Researcher: The target is an ester cyclase from Mesorhizobium sp.

Target sequence: MGQTGQSGLSRSRRSSRQCHPIGFDDWRKSLTEFFVGFPDGHHAVDDCVSDADKVVTRGRFQGTHTGVFHGVEPSGKCVSVGVIHIDRVENGIVVEHFGQLDGLGLMHQIGAF

Starting minibinder: PSLRERLEEAQRVLDEYLIEAELDFGEFMGLGDARAVVGRALREGDETAEEVLREIEEKLRNYGVDEELIERVMREMRRILRQ

Co-folded model of the target and the binder:
Amino acid sequence: MGQTGQSGLSRSRRSSRQCHPIGFDDWRKSLTEFFVGFPDGHHAVDDCVSDADKVVTRGRFQGTHTGVFHGVEPSGKCVSVGVIHIDRVENGIVVEHFGQLDGLGLMHQIGAF
Amino acid sequence: PSLRERLEEAQRVLDEYLIEAELDFGEFMGLGDARAVVGRALREGDETAEEVLREIEEKLRNYGVDEELIERVMREMRRILRQ
Repeated sequence: MGQTGQSGLSRSRRSSRQCHPIGFDDWRKSLTEFFVGFPDGHHAVDDCVSDADKVVTRGRFQGTHTGVFHGVEPSGKCVSVGVIHIDRVENGIVVEHFGQLDGLGLMHQIGAF
Repeated sequence: PSLRERLEEAQRVLDEYLIEAELDFGEFMGLGDARAVVGRALREGDETAEEVLREIEEKLRNYGVDEELIERVMREMRRILRQ
């Protein structure tokens, strides 16, 4: 899975003022852009830590830039960028999912700048 | 069709769900993880159709996906992968 936002915001979203979190719809749109830009995209887990009701994974998003991604024409370049996910689990079910991906590194690797 | 061809079709069907269907959080996450299972099978070529089917269902259940949707998705995946 590519760049992810705070999917938990859509499930438990508070009405309070928010500075940076993106909602589920924005996160879903972002993820589908990864499916288009990197159809072979996948995550490789490098590290996994759990405590209480949370599971944290650290790894890499990897794929080949063969579709349009954020307005950048396919470059054919392979990418590998860091990604961290945090899942909250209740009764064996993932109920929140947060993620951060090195978006600047990704855009650099496909030659956007 | 070959197993590779069947896996490619399975991925296309999952992509249609992910891109076009109206999905809540758990449905989107579960289908995304199911797509990743298929993607890994395509990359590595070391799984049987039955192993892929079991993993797809497991991923859907990790997110509390509604049983009706799980059954519908699994019916399609079985149709494709057990050809």

Modeller: All structures and binding effects discussed here are computed predictions rather than measurements.

Researcher: What do Leu23→Met and Gly64→Asp do to the starting binder?

Modeller: Both sit in loops, Leu23 against the target's Arg28 and Gly64 grazing its Ile93. Predicted binding is weaker, so the starting design remains our reference. The variant cannot be placed reliably, leaving its contacts uncertain. Losing either leucine's branched shape or glycine's flexibility could be responsible.

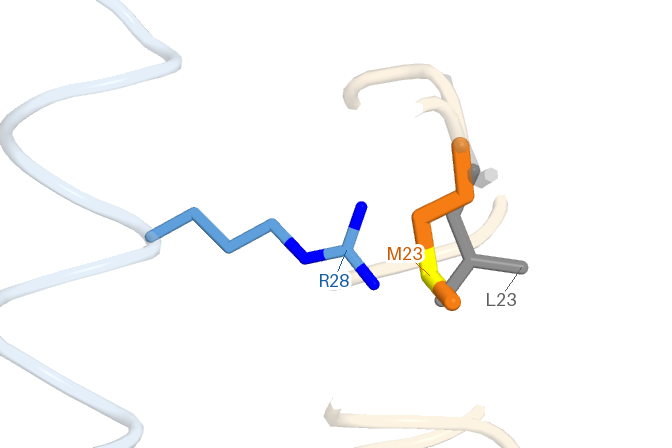
Leu23→Met near target Arg28, overlaid on the reference pose, with the old side chain gray, the new one orange and target residues blue. Dashes in these pictures mark polar contacts in a single prediction; only those that persist from model to model count as bonds in the text.

Researcher: How about Phe25→Leu with Tyr63→Phe?

Modeller: Phe25, in helix 2, lies on the target's Val95, Glu96 and His97, and Tyr63, in helix 3, on its Val94. The pair gives a predicted loss, with no dependable pose. Leucine may cover that strand less well than a flat ring, though the missing tyrosine hydroxyl could also matter.

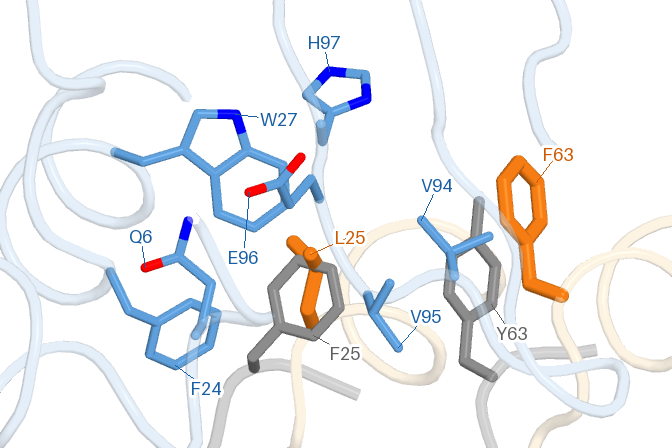
Phe25→Leu and Tyr63→Phe, with target residues including Val94 through His97.

Researcher: And Phe28→Trp alone?

Modeller: This helix 2 ring rests against the target's helical Phe24, Trp27, Arg28, Leu31 and Thr32. Predicted affinity decreases. The binding geometry is uncertain, but the larger indole may crowd that helix.

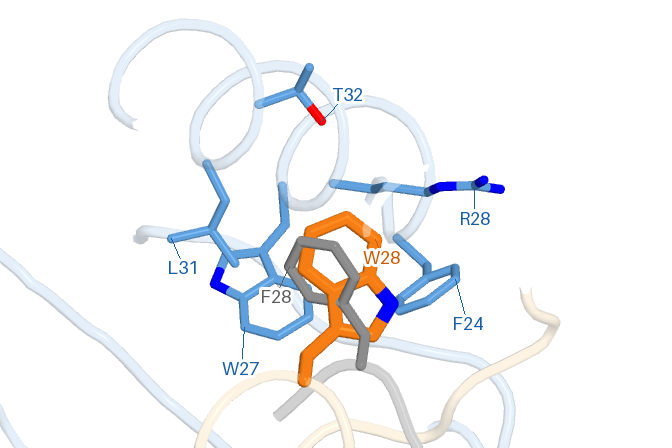
Phe28→Trp with target Phe24, Trp27, Arg28, Leu31 and Thr32.

Researcher: What if Phe28→Ile comes with Gln11→Tyr?

Modeller: Phe28 has those same neighbours, while Gln11, in helix 1, only brushes the target's Pro39. The result is a predicted loss, without a trustworthy pose. Isoleucine's branching close to the backbone may fit poorly, but tyrosine's effect cannot be separated out.

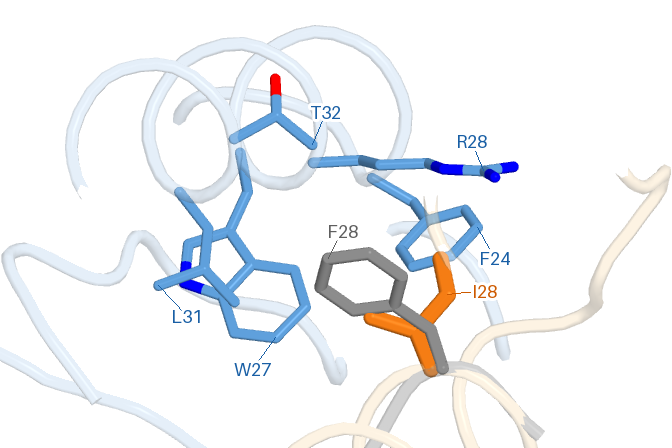
Phe28→Ile overlaid on the reference pose, near target Phe24, Trp27 and Leu31.

Researcher: How does Leu18→Trp with Phe28→His fare?

Modeller: Leu18, in helix 1, touches the target's Phe35 and makes a backbone hydrogen bond to its Arg28; Phe28 meets the same target helix. Binding is predicted to weaken, and the placement is unresolved. Tryptophan may be too bulky, or histidine's polar ring may suit the largely hydrophobic surroundings poorly.

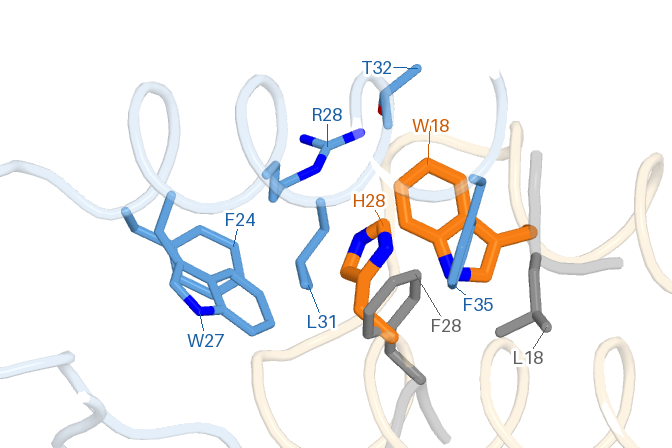
Leu18→Trp and Phe28→His, with target Trp27, Arg28, Leu31 and Phe35.

Researcher: What about Leu23→Asp and Phe25→Lys?

Modeller: Leu23 leans on the target's Arg28, and Phe25 on its Val95 through His97. Predicted affinity falls, and no convincing pose emerges. The target's Arg28 and Glu96 offer opposite charges, but any pairing may not repay the lost hydrophobic packing.

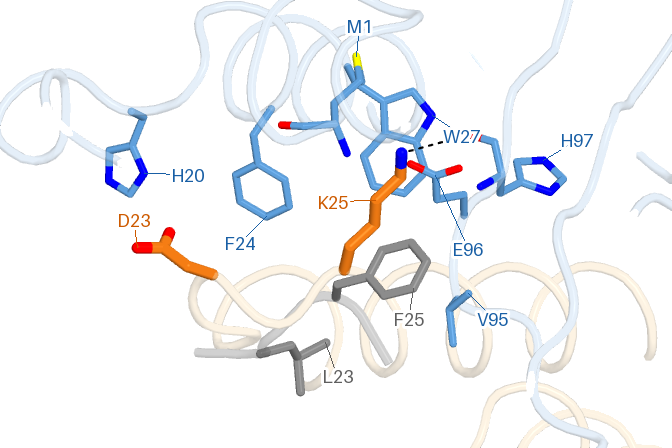
Leu23→Asp and Phe25→Lys, with target Phe24, Trp27, Val95, Glu96 and His97.

Researcher: And Glu20→Ala with Arg61→Val?

Modeller: Glu20, in helix 1, and Arg61, in helix 3, make only glancing contact with the target's Arg28 and Ile93, respectively. This is a predicted loss with an uncertain pose. Such slight contacts do not explain it.

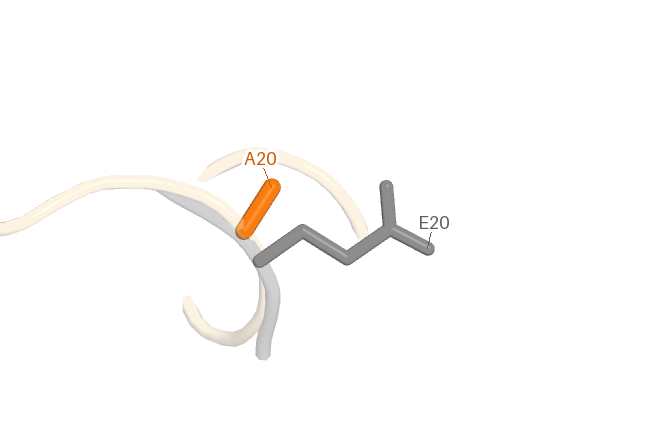
Glu20→Ala overlaid on the reference pose, with no target residue close enough to draw.

Researcher: What happens with Ala21→Gly and Phe28→Tyr?

Modeller: Ala21, in a loop, hydrogen-bonds through its backbone to the target's Arg28, which Phe28 also touches. Predicted binding weakens, so the reference is still the starting design. With no reliable pose, I can only suggest that glycine loosens the loop or that the added hydroxyl lacks room.

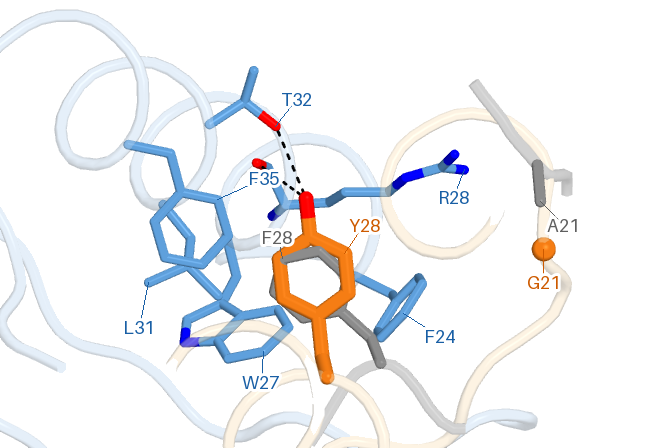
Ala21→Gly and Phe28→Tyr, with target Phe24, Trp27, Arg28 and Leu31.

Researcher: How about Gly32→Ala and Ala36→Tyr?

Modeller: Neither helix 2 residue has a steady target contact. Together the mutations bring a large predicted gain, and this variant becomes the reference. Ala32 touches the target's Phe35, while Tyr36 reaches its Phe35, Gly41, His42 and His43. The ring probably fills unused space, and alanine may steady the helix.

Elsewhere, binder Arg40 and Arg43 pick up the target's His42 and Asp40, respectively. Binder Ile19 leaves target Thr32, and Ala21 and Leu23 leave target Arg28, which gains a hydrogen bond to Glu20's backbone.

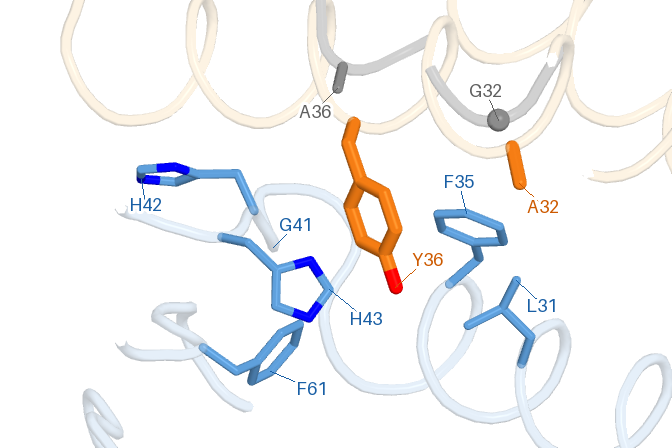
Gly32→Ala and Ala36→Tyr, with target Phe35, Gly41, His42 and His43.

Researcher: What do Gln11→Ala and Asp15→His do?

Modeller: In this reference, Gln11 hydrogen-bonds to the backbone of target Pro39, and Asp15, also in helix 1, skims target Phe35. Predicted affinity increases, and both mutations carry forward. Ala11 has no steady contact, but His15 settles against the target's Thr32. Binder Ile19 and Ala21 regain their contacts, while Glu20 loses its hydrogen bond. Histidine may suit this uncharged patch better than aspartate, though neither mutation is isolated.

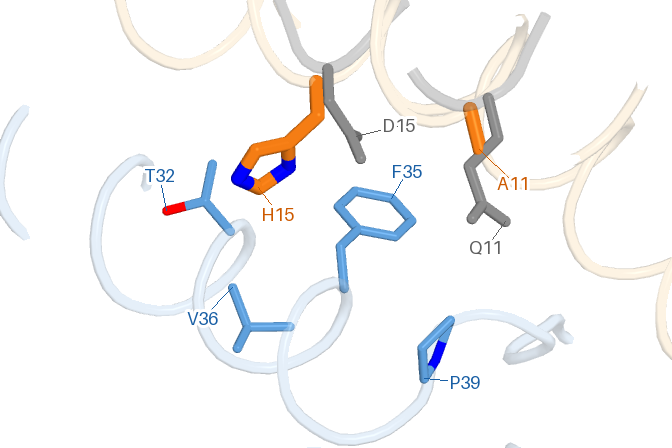
Gln11→Ala and Asp15→His, with target Thr32, Phe35, Val36 and Pro39.

Researcher: And Gly26→Thr with Gly39→Tyr?

Modeller: Both are in helix 2, where Gly26 makes no lasting contact and Gly39 lightly touches the target's Pro39, Asp40 and Gly41. Predicted binding is much weaker, with no credible pose. Tyrosine may obstruct the close approach to that loop, or threonine may disturb the binder's helix.

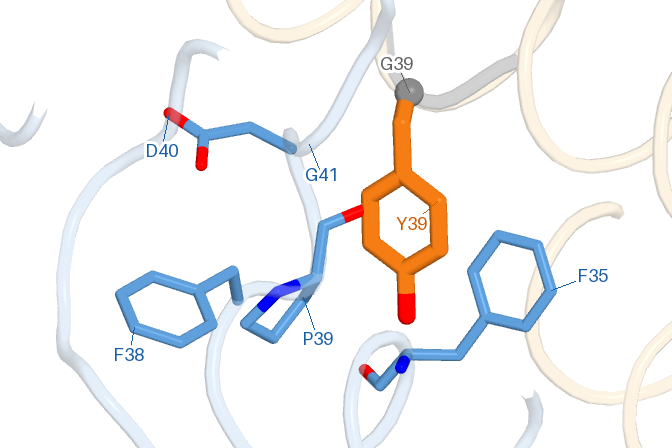
Gly39→Tyr overlaid on the reference pose, near target Pro39, Asp40 and Gly41.

Researcher: What about Tyr36→Ile and Leu42→Ile?

Modeller: Tyr36 spans the target's Phe35 and Gly41 through His43, while Leu42, further along helix 2, grazes its Pro39 and Asp40. The predicted loss is large. Ile36 retains only target Phe35 and His42, and Ile42 just brushes Asp40. Isoleucine probably lacks the ring's reach, and both new residues favor helices less than leucine does.

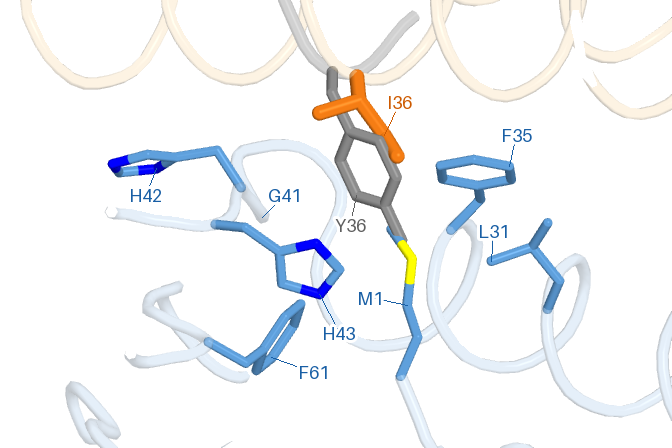
Tyr36→Ile with target Phe35, Gly41, His42 and His43.

Researcher: How do Phe25→Glu and Leu42→Val fare?

Modeller: Phe25 now contacts the target's Phe24 as well as Val95 through His97, and Leu42 skims its Pro39 and Asp40. Predicted affinity drops sharply. Glu25 keeps only target Phe24 and Val42 has no steady contact, although binder Ile19 gains a backbone hydrogen bond to target Arg28. Losing ring packing while putting a negative charge near target Glu96 is a plausible cause.

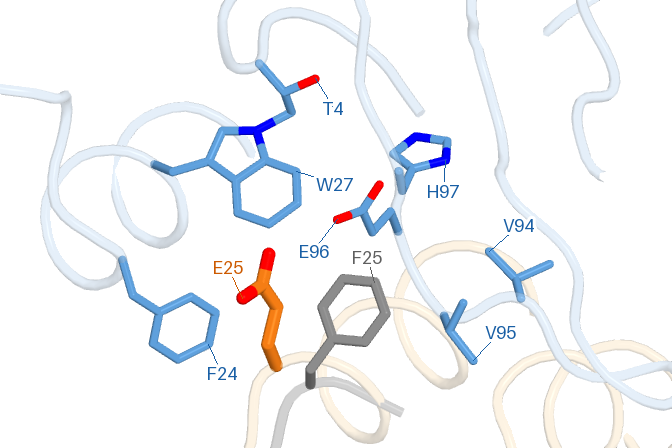
Phe25→Glu with target Phe24, Val95, Glu96 and His97.

Researcher: And Leu18→Asn with Gly64→Val?

Modeller: Leu18 still touches target Phe35 and bonds through its backbone to target Arg28, while Gly64 sits lightly against target Ile93. There is a large predicted loss, and the pose is doubtful. Asparagine may be a poor partner for the aromatic ring, or valine may strain the binder's loop.

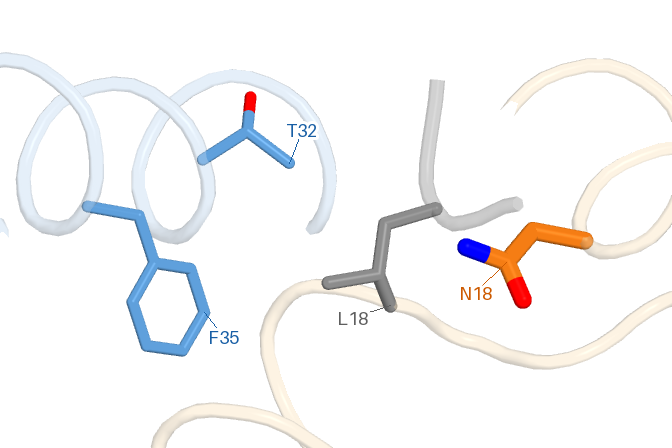
Leu18→Asn overlaid on the reference pose, near target Thr32 and Phe35.

Researcher: What does Phe28→Ala do by itself?

Modeller: The ring still rests on the target's Phe24, Trp27, Arg28, Leu31 and Thr32. Predicted binding is stronger, making this the new reference. Ala28 keeps only target Phe24 and Trp27, while binder Leu42 now rests on target Asp40. A small side chain may let helix 2 seat better, so broad contact need not mean good fit. The other replacements here were all bulkier than alanine, though also made in the starting design.

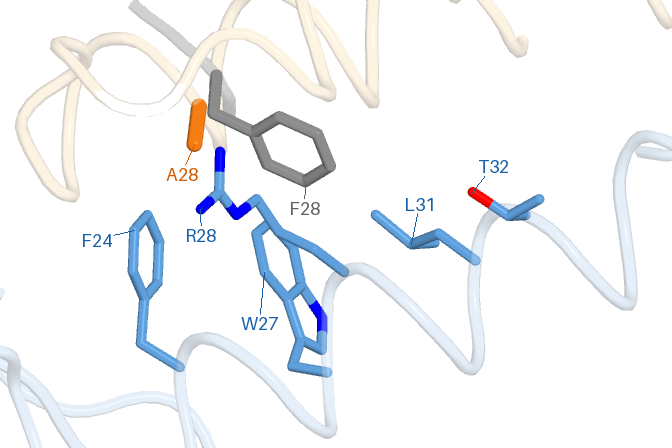
Phe28→Ala with target Phe24, Trp27, Arg28, Leu31 and Thr32.

Researcher: How about Tyr36→Phe with Arg43→Asn?

Modeller: Tyr36 now touches the target's Leu31, Phe35 and Gly41 through His43. Arg43, in helix 2, forms a salt bridge with target Asp40, touches its Gly63 and hydrogen-bonds to its Thr64. The pair yields a predicted gain and joins the reference. Phe36 keeps all those neighbours but His42. Asn43 hydrogen-bonds to target Asp40 and touches His42, while binder Phe25 leaves target Phe24. The hydroxyl and salt bridge appear dispensable, but either mutation could account for the gain.

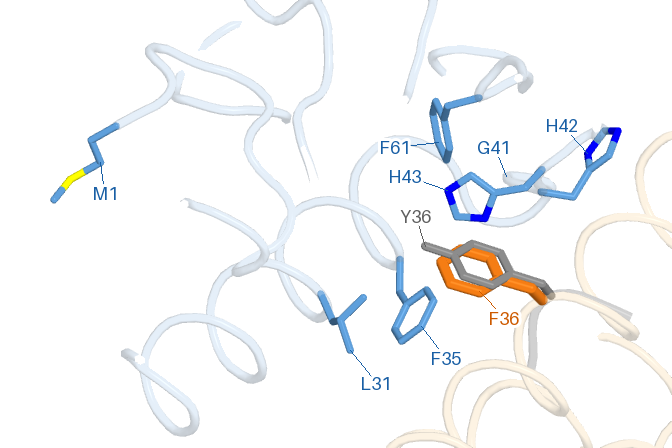
Tyr36→Phe with target Leu31, Phe35, Gly41, His42 and His43.

Researcher: What about Arg35→Phe in the binder?

Modeller: Arg35, in helix 2, lies along the target's Phe35 and hydrogen-bonds to its Pro39 backbone. Predicted affinity decreases greatly, and no reliable pose is found. Arginine can both pack and donate hydrogen bonds; phenylalanine's side chain can only pack, which probably costs an anchor.

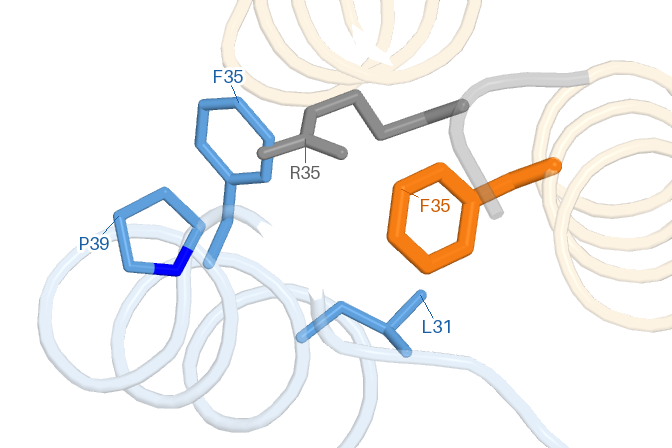
Arg35→Phe with target Leu31, Phe35 and Pro39.

Researcher: And Phe36→Met with Asn43→Ile?

Modeller: Phe36 contacts the target's Leu31, Phe35, Gly41 and His43, while Asn43 bonds to its Asp40 and touches its His42. Predicted binding is far weaker, so the reference stands. Met36 trades target Leu31 and Gly41 for His42, and Ile43 touches Asp40 without a hydrogen bond. Binder Phe25 slips from target Val95 and Glu96 toward Phe24 and Trp27, Leu42 leaves Asp40, and Leu23 regains Arg28. Losing the ring, the polar bond or both may shift the whole binder.

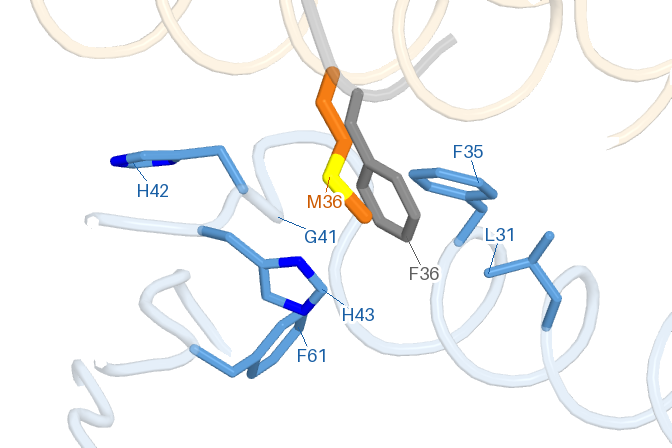
Phe36→Met with target Leu31, Phe35, Gly41, His42 and His43.

Researcher: Which design is best overall?

Modeller: The one carrying Gln11→Ala, Asp15→His, Phe28→Ala, Gly32→Ala, Ala36→Phe and Arg43→Asn. Its predicted binding is much stronger than the starting design's, and its interface is confidently modelled.

Final sequence: PSLRERLEEAARVLHEYLIEAELDFGEAMGLADARFVVGRALNEGDETAEEVLREIEEKLRNYGVDEELIERVMREMRRILRQ

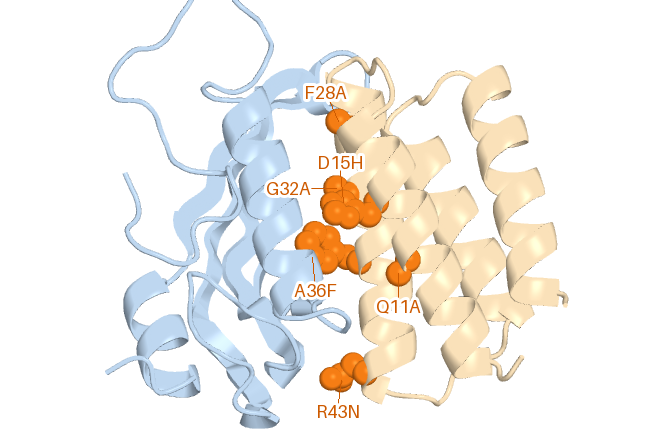
The final complex, with the target pale blue, the binder pale orange and side chains that differ from the start as orange spheres.

Researcher: What does this target want from a binder?

Modeller: The predictions favor a helix 2 with aromatic rings at two places: Phe25 on the target's Val94 through His97, and Phe36 among its Leu31, Phe35, Gly41 and His43. Between them, small Ala28 and Ala32 face target Trp27, alongside Met29. Hydrogen-bond donors suit the target's loop, with Arg35 reaching the Pro39 backbone and Asn43 reaching Asp40. From helix 1, His15 meets target Thr32 and hydrophobic Leu18 meets target Phe35, while Tyr63 in helix 3 covers target Val94.

The predictions disfavor bulk at binder position 28 and phenylalanine at 35. More tentatively, since the evidence comes from paired mutations, they argue against non-aromatic residues at 25 or 36, isoleucine at 43, and replacing Leu18, Gly39 or Gly64.